# A minibinder for a bacterial fasciclin domain-containing protein

The starting design is a 65-residue helical minibinder that rests its first and third helices against a bacterial fasciclin domain-containing protein.

Target: MPRRCRFVHVRPSRTVQAAGLESALTGPGPFTVFAPTDAAFNALPAGALNALLQDPQALSEVLLYHVVSGKVLAADVVNLTSATTLQGQSVTIDASNGVLVNDAQVIQTDVEASNGVIHVIDKVLLP

Starting design: SNKELFAKAAEAMGGWLKILGVNPEEIKTAEDVEKAFDEAMKKYSDKVKKPLKIIKDIFKDLLNS

A model of the two together, with the target as the first chain:
Amino acid sequence: MPRRCRFVHVRPSRTVQAAGLESALTGPGPFTVFAPTDAAFNALPAGALNALLQDPQALSEVLLYHVVSGKVLAADVVNLTSATTLQGQSVTIDASNGVLVNDAQVIQTDVEASNGVIHVIDKVLLP
Amino acid sequence: SNKELFAKAAEAMGGWLKILGVNPEEIKTAEDVEKAFDEAMKKYSDKVKKPLKIIKDIFKDLLNS
């Protein structure tokens, strides 16, 4: 039985996703940023923040894990179960009782700028 | 209102500024944000600078709006 070779009528392809990510990294946006509070950073395990600061690859991945391409407002979030971050992995979204992004509670939504939106969260997101 | 928006921005930026080793109380304008992020980015590779630049630009725009 020959394998079914499906053409890329199904979108987006890996090539399209790669191009979109590169454009998001070099363009003006818009972007969505999940911004942990000071308390969220203080809740990290002892030494975890310092380890990130000493590891540029890990720090880059964590920073990108807090950024999503596009302006994702709280009204848009209620229709999502996940969002793909600029790091490449997705965050899980649960809007059933407030908004959770992975295990982090969104405590303030829709801090809007013209080039994006900020959502304040109570935990640091780790891929 | 701008006052409420500014208070929200200050809280959100405080966590990120702590990572950068920047005193949040010294940040009052979009130019202050740009200088703080640019100075902190000097010690990082391009892999770290790109996401920091995205975060910087959003916070700058928030303070200008």

On the first helix, binder Trp16 and Ile19 meet a largely hydrophobic patch around target Phe41. The third helix runs past target Leu63, Phe31 and Ile118 to hydrogen-bond with target Ser114 and Asn115. All structures and binding effects here are computed, not measured. Each variant is compared with the parent sequence, the best design so far.

## Leu5Ile

Binder Leu5 grazes target Val111 and Glu112. With isoleucine, predicted binding holds steady, and the parent sequence stays. Ile5 sits against target Val111, but binder Gly15 loses its backbone hydrogen bond to target Asp38, perhaps offsetting any gain.

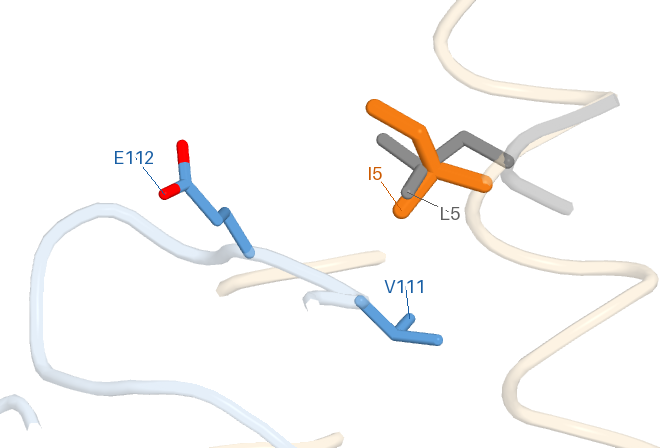
Leu5Ile beside target Val111 and Glu112, with the old side chain gray, the new one orange and target residues blue. Only one of the repeated predictions is pictured each time, with dashes for its possible hydrogen bonds; some don't hold up in repeat predictions, and the text doesn't count them.

## Gly15Met, Pro51Val and Asp57Asn

Binder Gly15 and Asp57 make backbone hydrogen bonds to target Asp38 and Asn115 respectively, while binder Pro51 touches target Leu63 and Leu64. This variant is expected to strengthen binding and becomes the parent sequence.

Both bonds persist. Met15 adds contact with target Asp38 and Phe41, and Val51 also reaches target Val67. Greater hydrophobic coverage and a steadier helix without glycine or proline could explain the gain, though no substitution is isolated.

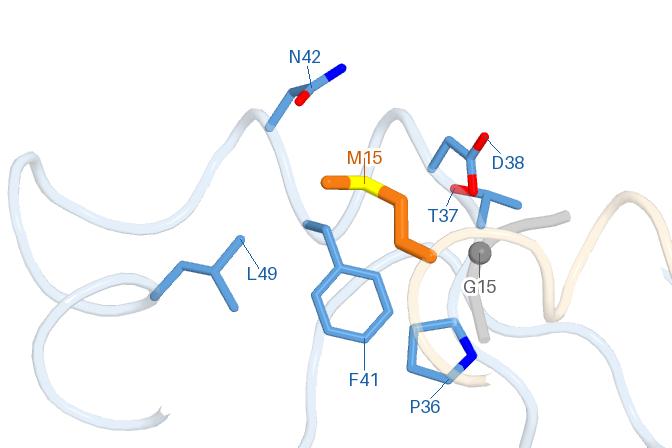
Gly15Met near target Asp38, Phe41 and Leu49.

## Ser45Pro and Val48Ile

Binder Ser45, in a loop, has no lasting target contact, while binder Val48 touches target Ser60 and Leu63. The pair gives a predicted affinity gain, and both are carried forward.

Pro45 meets target Pro56, and the longer Ile48 additionally reaches target Leu59. Either may help by covering more nonpolar surface, and proline may also stiffen the loop.

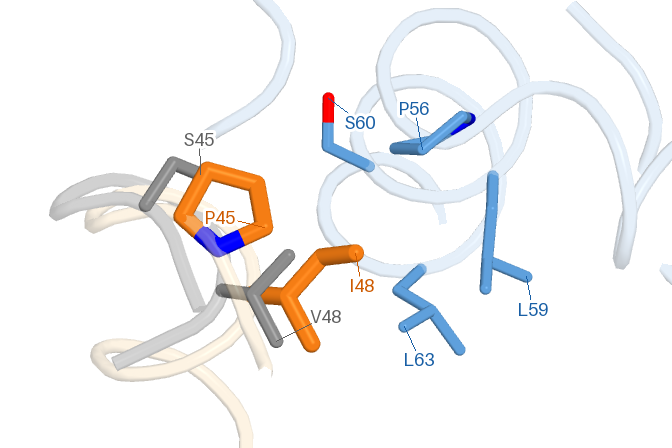
Val48Ile and Ser45Pro with target Pro56, Leu59, Ser60 and Leu63.

## Met15Ile and Trp16Ile

Binder Met15 lies against target Asp38 and Phe41, and binder Trp16 spans target Val33, Ala35, Pro36, Phe41, Leu63 and His66. With both substitutions, binding is likely to be far poorer, so neither is kept. No reliable complex emerges. Isoleucine probably cannot fill the indole ring's space, though the changes are confounded here.

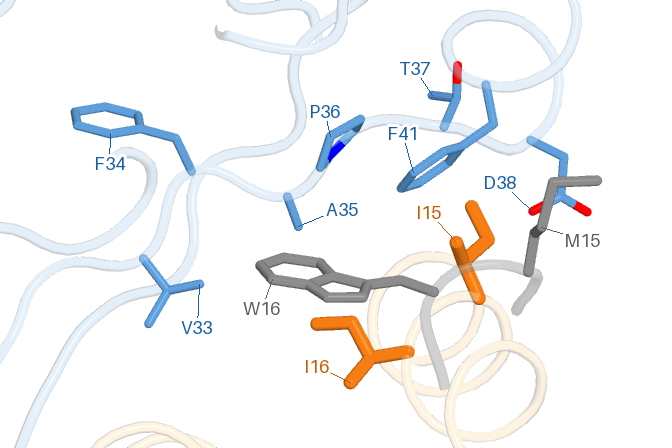
Trp16Ile and Met15Ile overlaid on the parent's pose, near target Pro36, Asp38 and Phe41.

## Ala12Val, Lys47Tyr and Ile48Phe

Binder Ala12 touches target Val120, binder Lys47 forms a salt bridge with target Glu61, and binder Ile48 contacts target Leu59, Ser60 and Leu63. Modelled binding drops sharply, and the parent sequence stands. The binder's placement becomes uncertain. Added bulk may crowd the interface, and tyrosine cannot preserve the salt bridge.

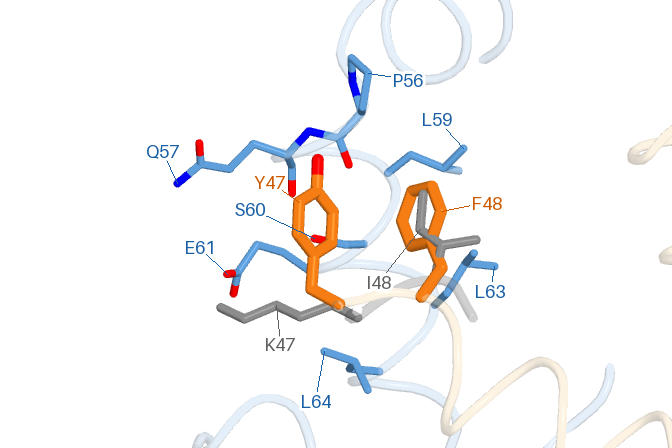
Ile48Phe and Lys47Tyr overlaid on the parent's pose, near target Leu59, Ser60, Glu61 and Leu63.

## Trp16Met

Binder Trp16 covers the patch around target Pro36, Phe41 and Leu63. Methionine is expected to weaken binding greatly and is not adopted. This change alone leaves no trustworthy binding mode. Since the isoleucine variant fares similarly, the site appears to need a broad, rigid ring as well as hydrophobicity.

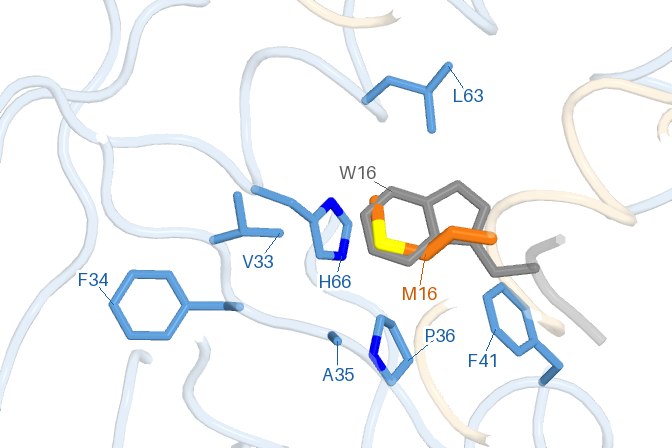
Trp16Met among target Val33, Pro36, Phe41, Leu63 and His66.

## Leu5Ile, Val51Gly and Asn57Trp

Binder Leu5 grazes target Val111 and Glu112, binder Val51 contacts target Leu63, Leu64 and Val67, and binder Asn57 hydrogen-bonds to target Asn115. The variant shows a large predicted affinity loss and is set aside, with no dependable docking. Leu5Ile was neutral earlier, so suspicion falls on glycine emptying a hydrophobic site or tryptophan crowding a polar one.

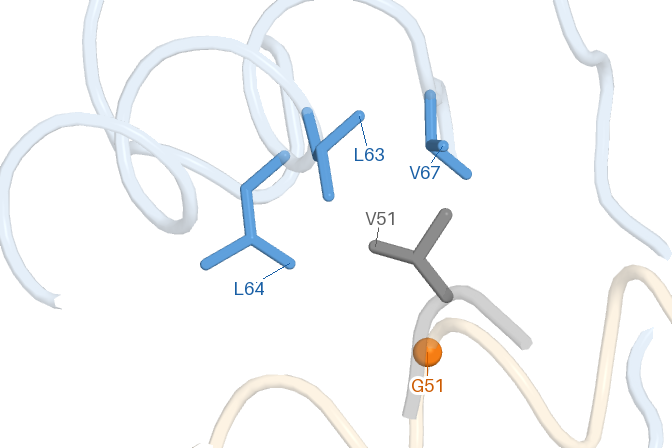
Val51Gly overlaid on the parent's pose, beside target Leu63, Leu64 and Val67.

## Lys50Tyr, Ile54Met and Asn57Tyr

Binder Lys50 skims target Leu25 and Leu86, binder Ile54 rests on target Phe31, and binder Asn57 bonds to target Asn115. Binding is likely to be much poorer with these substitutions, and none is retained. The model cannot place the binder convincingly. Another aromatic at position 57 could be responsible, but so could either accompanying change.

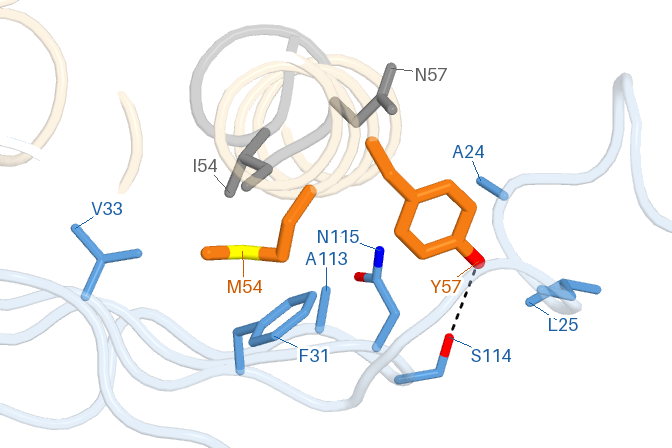
Ile54Met and Asn57Tyr near target Phe31, Ser114 and Asn115.

## Lys50Leu and Ile58Tyr

Binder Lys50 lies at the edge of target Leu25 and Leu86, while binder Ile58 contacts target Gly116 and Ile118. Predicted binding falls steeply, leaving the parent sequence in place.

Leu50 finds no steady partner. Tyr58 keeps the old contacts, adds target Ala113 and hydrogen-bonds to the backbone of target Val111. However, binder Ala12, Trp16 and Asp61 each lose contact with part of the target, suggesting that the ring may displace its neighbors.

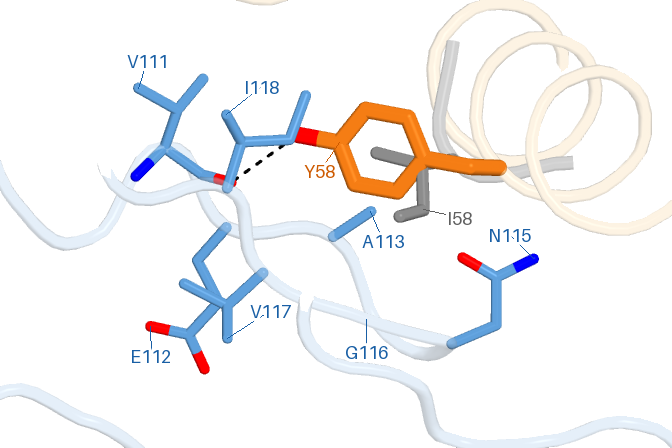
Ile58Tyr with target Val111, Ala113, Gly116 and Ile118.

## Asn57Asp and Phe59Asn

Binder Asn57 makes a backbone hydrogen bond to target Asn115, and binder Phe59 leans on target Ile118. The pair is expected to weaken binding severely and is dropped. No credible bound arrangement remains. Because the starting design accommodates Asp57, losing the hydrophobic ring at position 59 is the likelier cause.

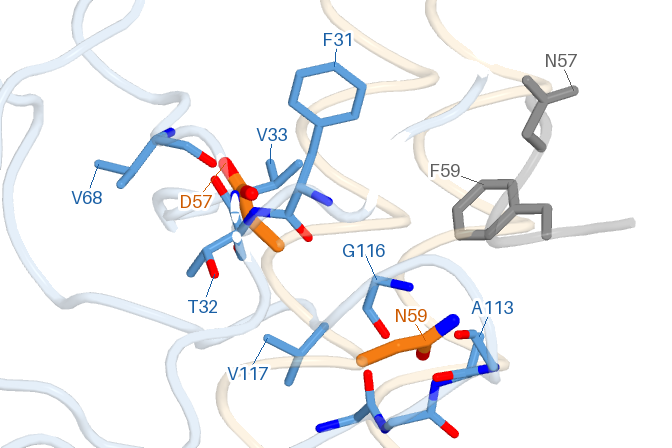
Phe59Asn and Asn57Asp overlaid on the parent's pose, near target Val33, Ala113 and Gly116.

## Lys8Ile

Binder Lys8 only brushes target Gln108. Isoleucine brings a predicted affinity gain and joins the parent sequence. Ile8 settles against target Gln108, and binder Leu5 now engages target Val111. A compact nonpolar side chain may seat this end of the helix better than a flexible, charged one.

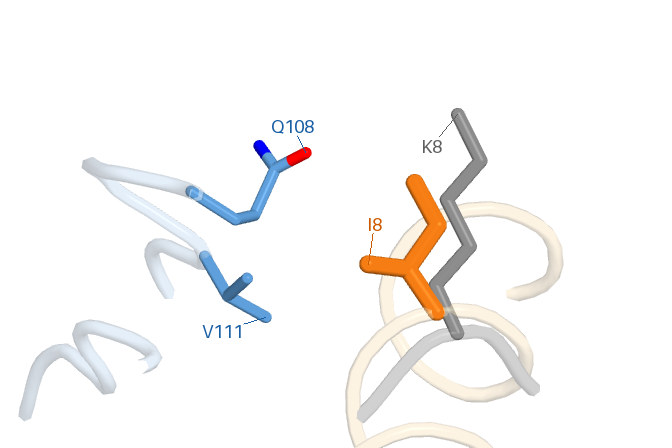
Lys8Ile beside target Gln108 and Val111.

## Leu5Lys, Ala7Lys and Lys50Ile

Binder Leu5 touches target Val111, and binder Ala7 has no regular partner. Binder Lys50 now hydrogen-bonds to the backbone of target Leu25 and Gly27. With these substitutions, binding is likely to be comparable, and the parent sequence is retained.

Lys5 keeps its contact and bonds to the backbone of target Glu112, while Lys7 stays unengaged. Ile50 gives up the hydrogen bonds and merely skims target Leu64 and Leu86. These changes may cancel out.

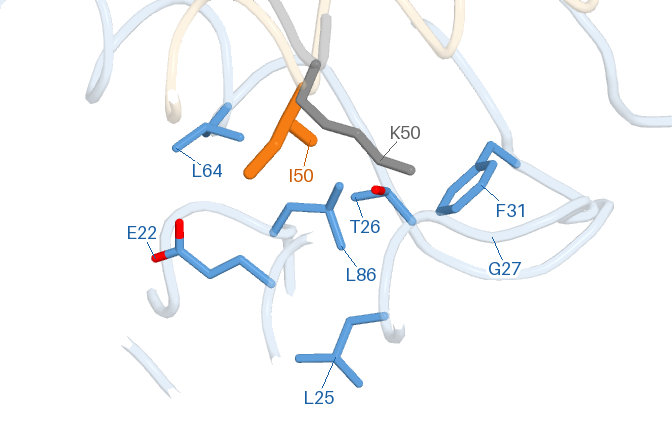
Lys50Ile near target Leu25, Gly27, Leu64 and Leu86.

## Gly14Lys and Asp61Asn

Binder Gly14 grazes target Asp38. Binder Asp61 lies along target Ala113, Ser114 and Asn115, hydrogen-bonding to the serine. Modelled binding drops markedly, so neither substitution is kept.

Asn61 preserves the hydrogen bonds, and Lys14 makes only faint contact. Binder Glu11 moves close to target Asp38, where like charges may repel, but the contacts do not clearly explain so large a loss.

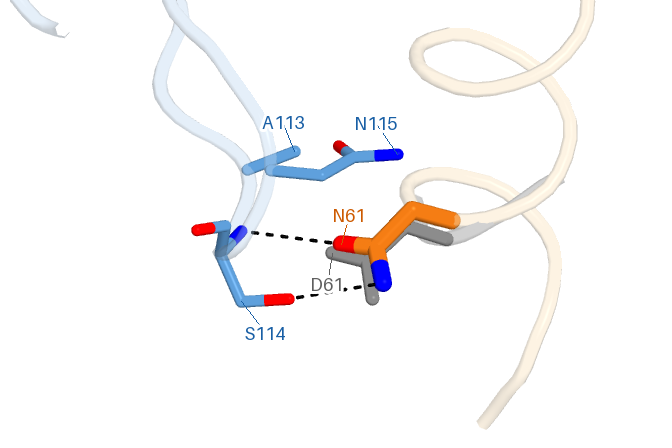
Asp61Asn with target Ala113, Ser114 and Asn115.

## Gly14Ala

Binder Gly14 lies just within reach of target Asp38. Alanine is expected to weaken binding greatly and is not carried forward.

Ala14 presses against target Asp38, and binder Lys18 gains a salt bridge there. Yet binder Ala12 loses target Val120, and binder Met13 loses target Ala35 and Ile118. Even a methyl group seems to shift the helix, which could also bear on the Gly14Lys variant.

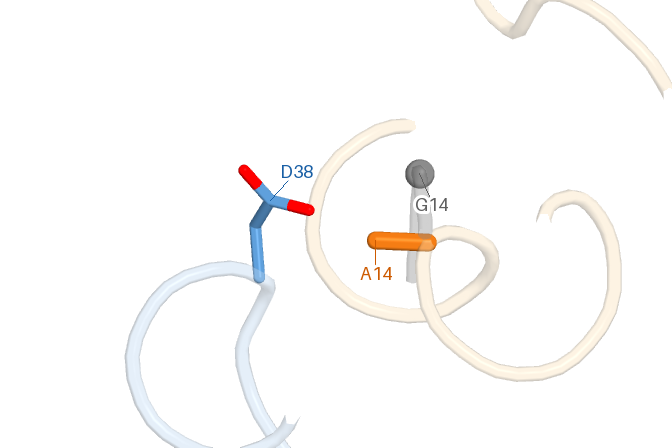
Gly14Ala beside target Asp38.

## Ile19Leu

Binder Ile19 touches target Phe41, Leu49 and Leu53. Leucine gives predicted affinity parity, and the parent sequence is unchanged. Leu19 loses the phenylalanine contact but keeps both target leucines, apparently enough for this hydrophobic site.

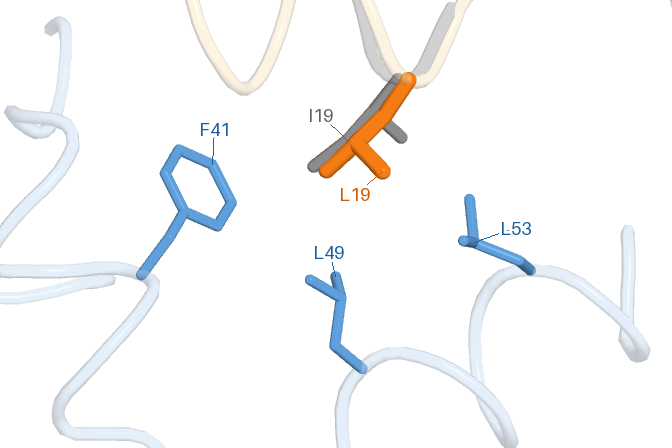
Ile19Leu among target Phe41, Leu49 and Leu53.

## Leu5Lys and Ile55Leu

Binder Leu5 rests on target Val111, while binder Ile55 has no consistent target contact. Binding is likely to be far poorer with this pair, which is discarded.

Lys5 only grazes the target. Leu55 reaches target Val33, and binder Trp16 loses target Ala35. Lys5 appeared in an earlier neutral variant, so Leu55 may be disturbing the tryptophan's fit, though it is not tested alone.

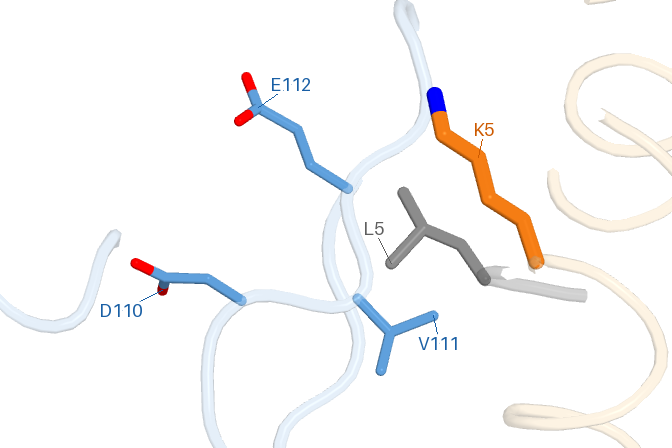
Leu5Lys near target Asp110, Val111 and Glu112.

## Met15Ile

Binder Met15 touches target Asp38 and Phe41 and makes a backbone hydrogen bond to the aspartate. Predicted binding holds steady with isoleucine, and the parent sequence stays. Ile15 preserves these interactions, which points to Trp16Ile as the cause of the earlier paired loss.

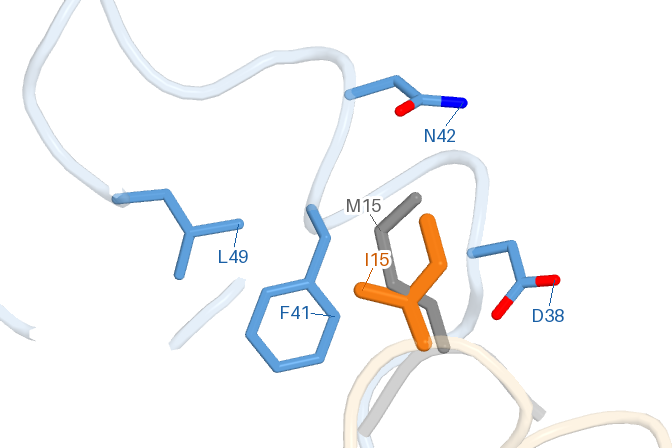
Met15Ile near target Asp38, Phe41 and Leu49.

## The final design

The best design carries Lys8Ile, Gly15Met, Ser45Pro, Val48Ile, Pro51Val and Asp57Asn. It is predicted to bind far better than the starting design, with a confidently modelled interface.

Final sequence: SNKELFAIAAEAMGMWLKILGVNPEEIKTAEDVEKAFDEAMKKYPDKIKKVLKIIKNIFKDLLNS

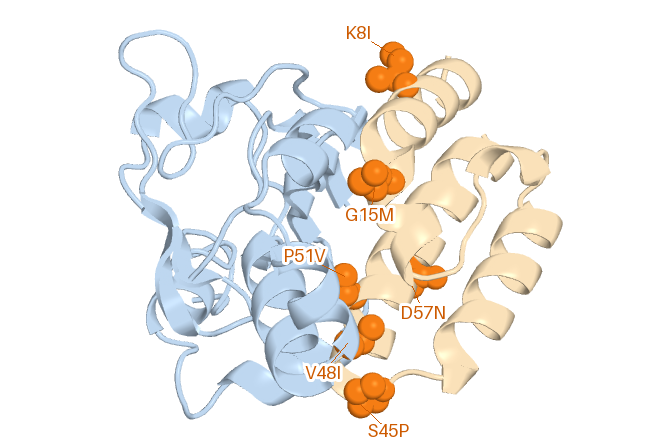
The final complex, with the target pale blue, the binder pale orange and side chains that differ from the start as orange spheres.

## What this target wants

The predictions favor tryptophan at binder position 16, covering target Pro36, Phe41 and Leu63, and glycine at binder position 14, beside target Asp38. Medium-sized hydrophobic side chains suit binder positions 15 and 19, and isoleucine is favored at 8.

Evidence elsewhere comes from combined substitutions. It favors binder Pro45, Ile48 and Val51 along the target surface from Pro56 to Leu64, and keeping binder Ile54, Ile55, Ile58 and Phe59. Small polar residues at binder positions 57 and 61 suit the target's Ser114 and Asn115 loop.

The predictions argue against shrinking binder Trp16 or enlarging Gly14 and, less certainly, against aromatics at binder positions 48, 57 and 58. New contacts appear to offer little when they displace established hydrophobic ones.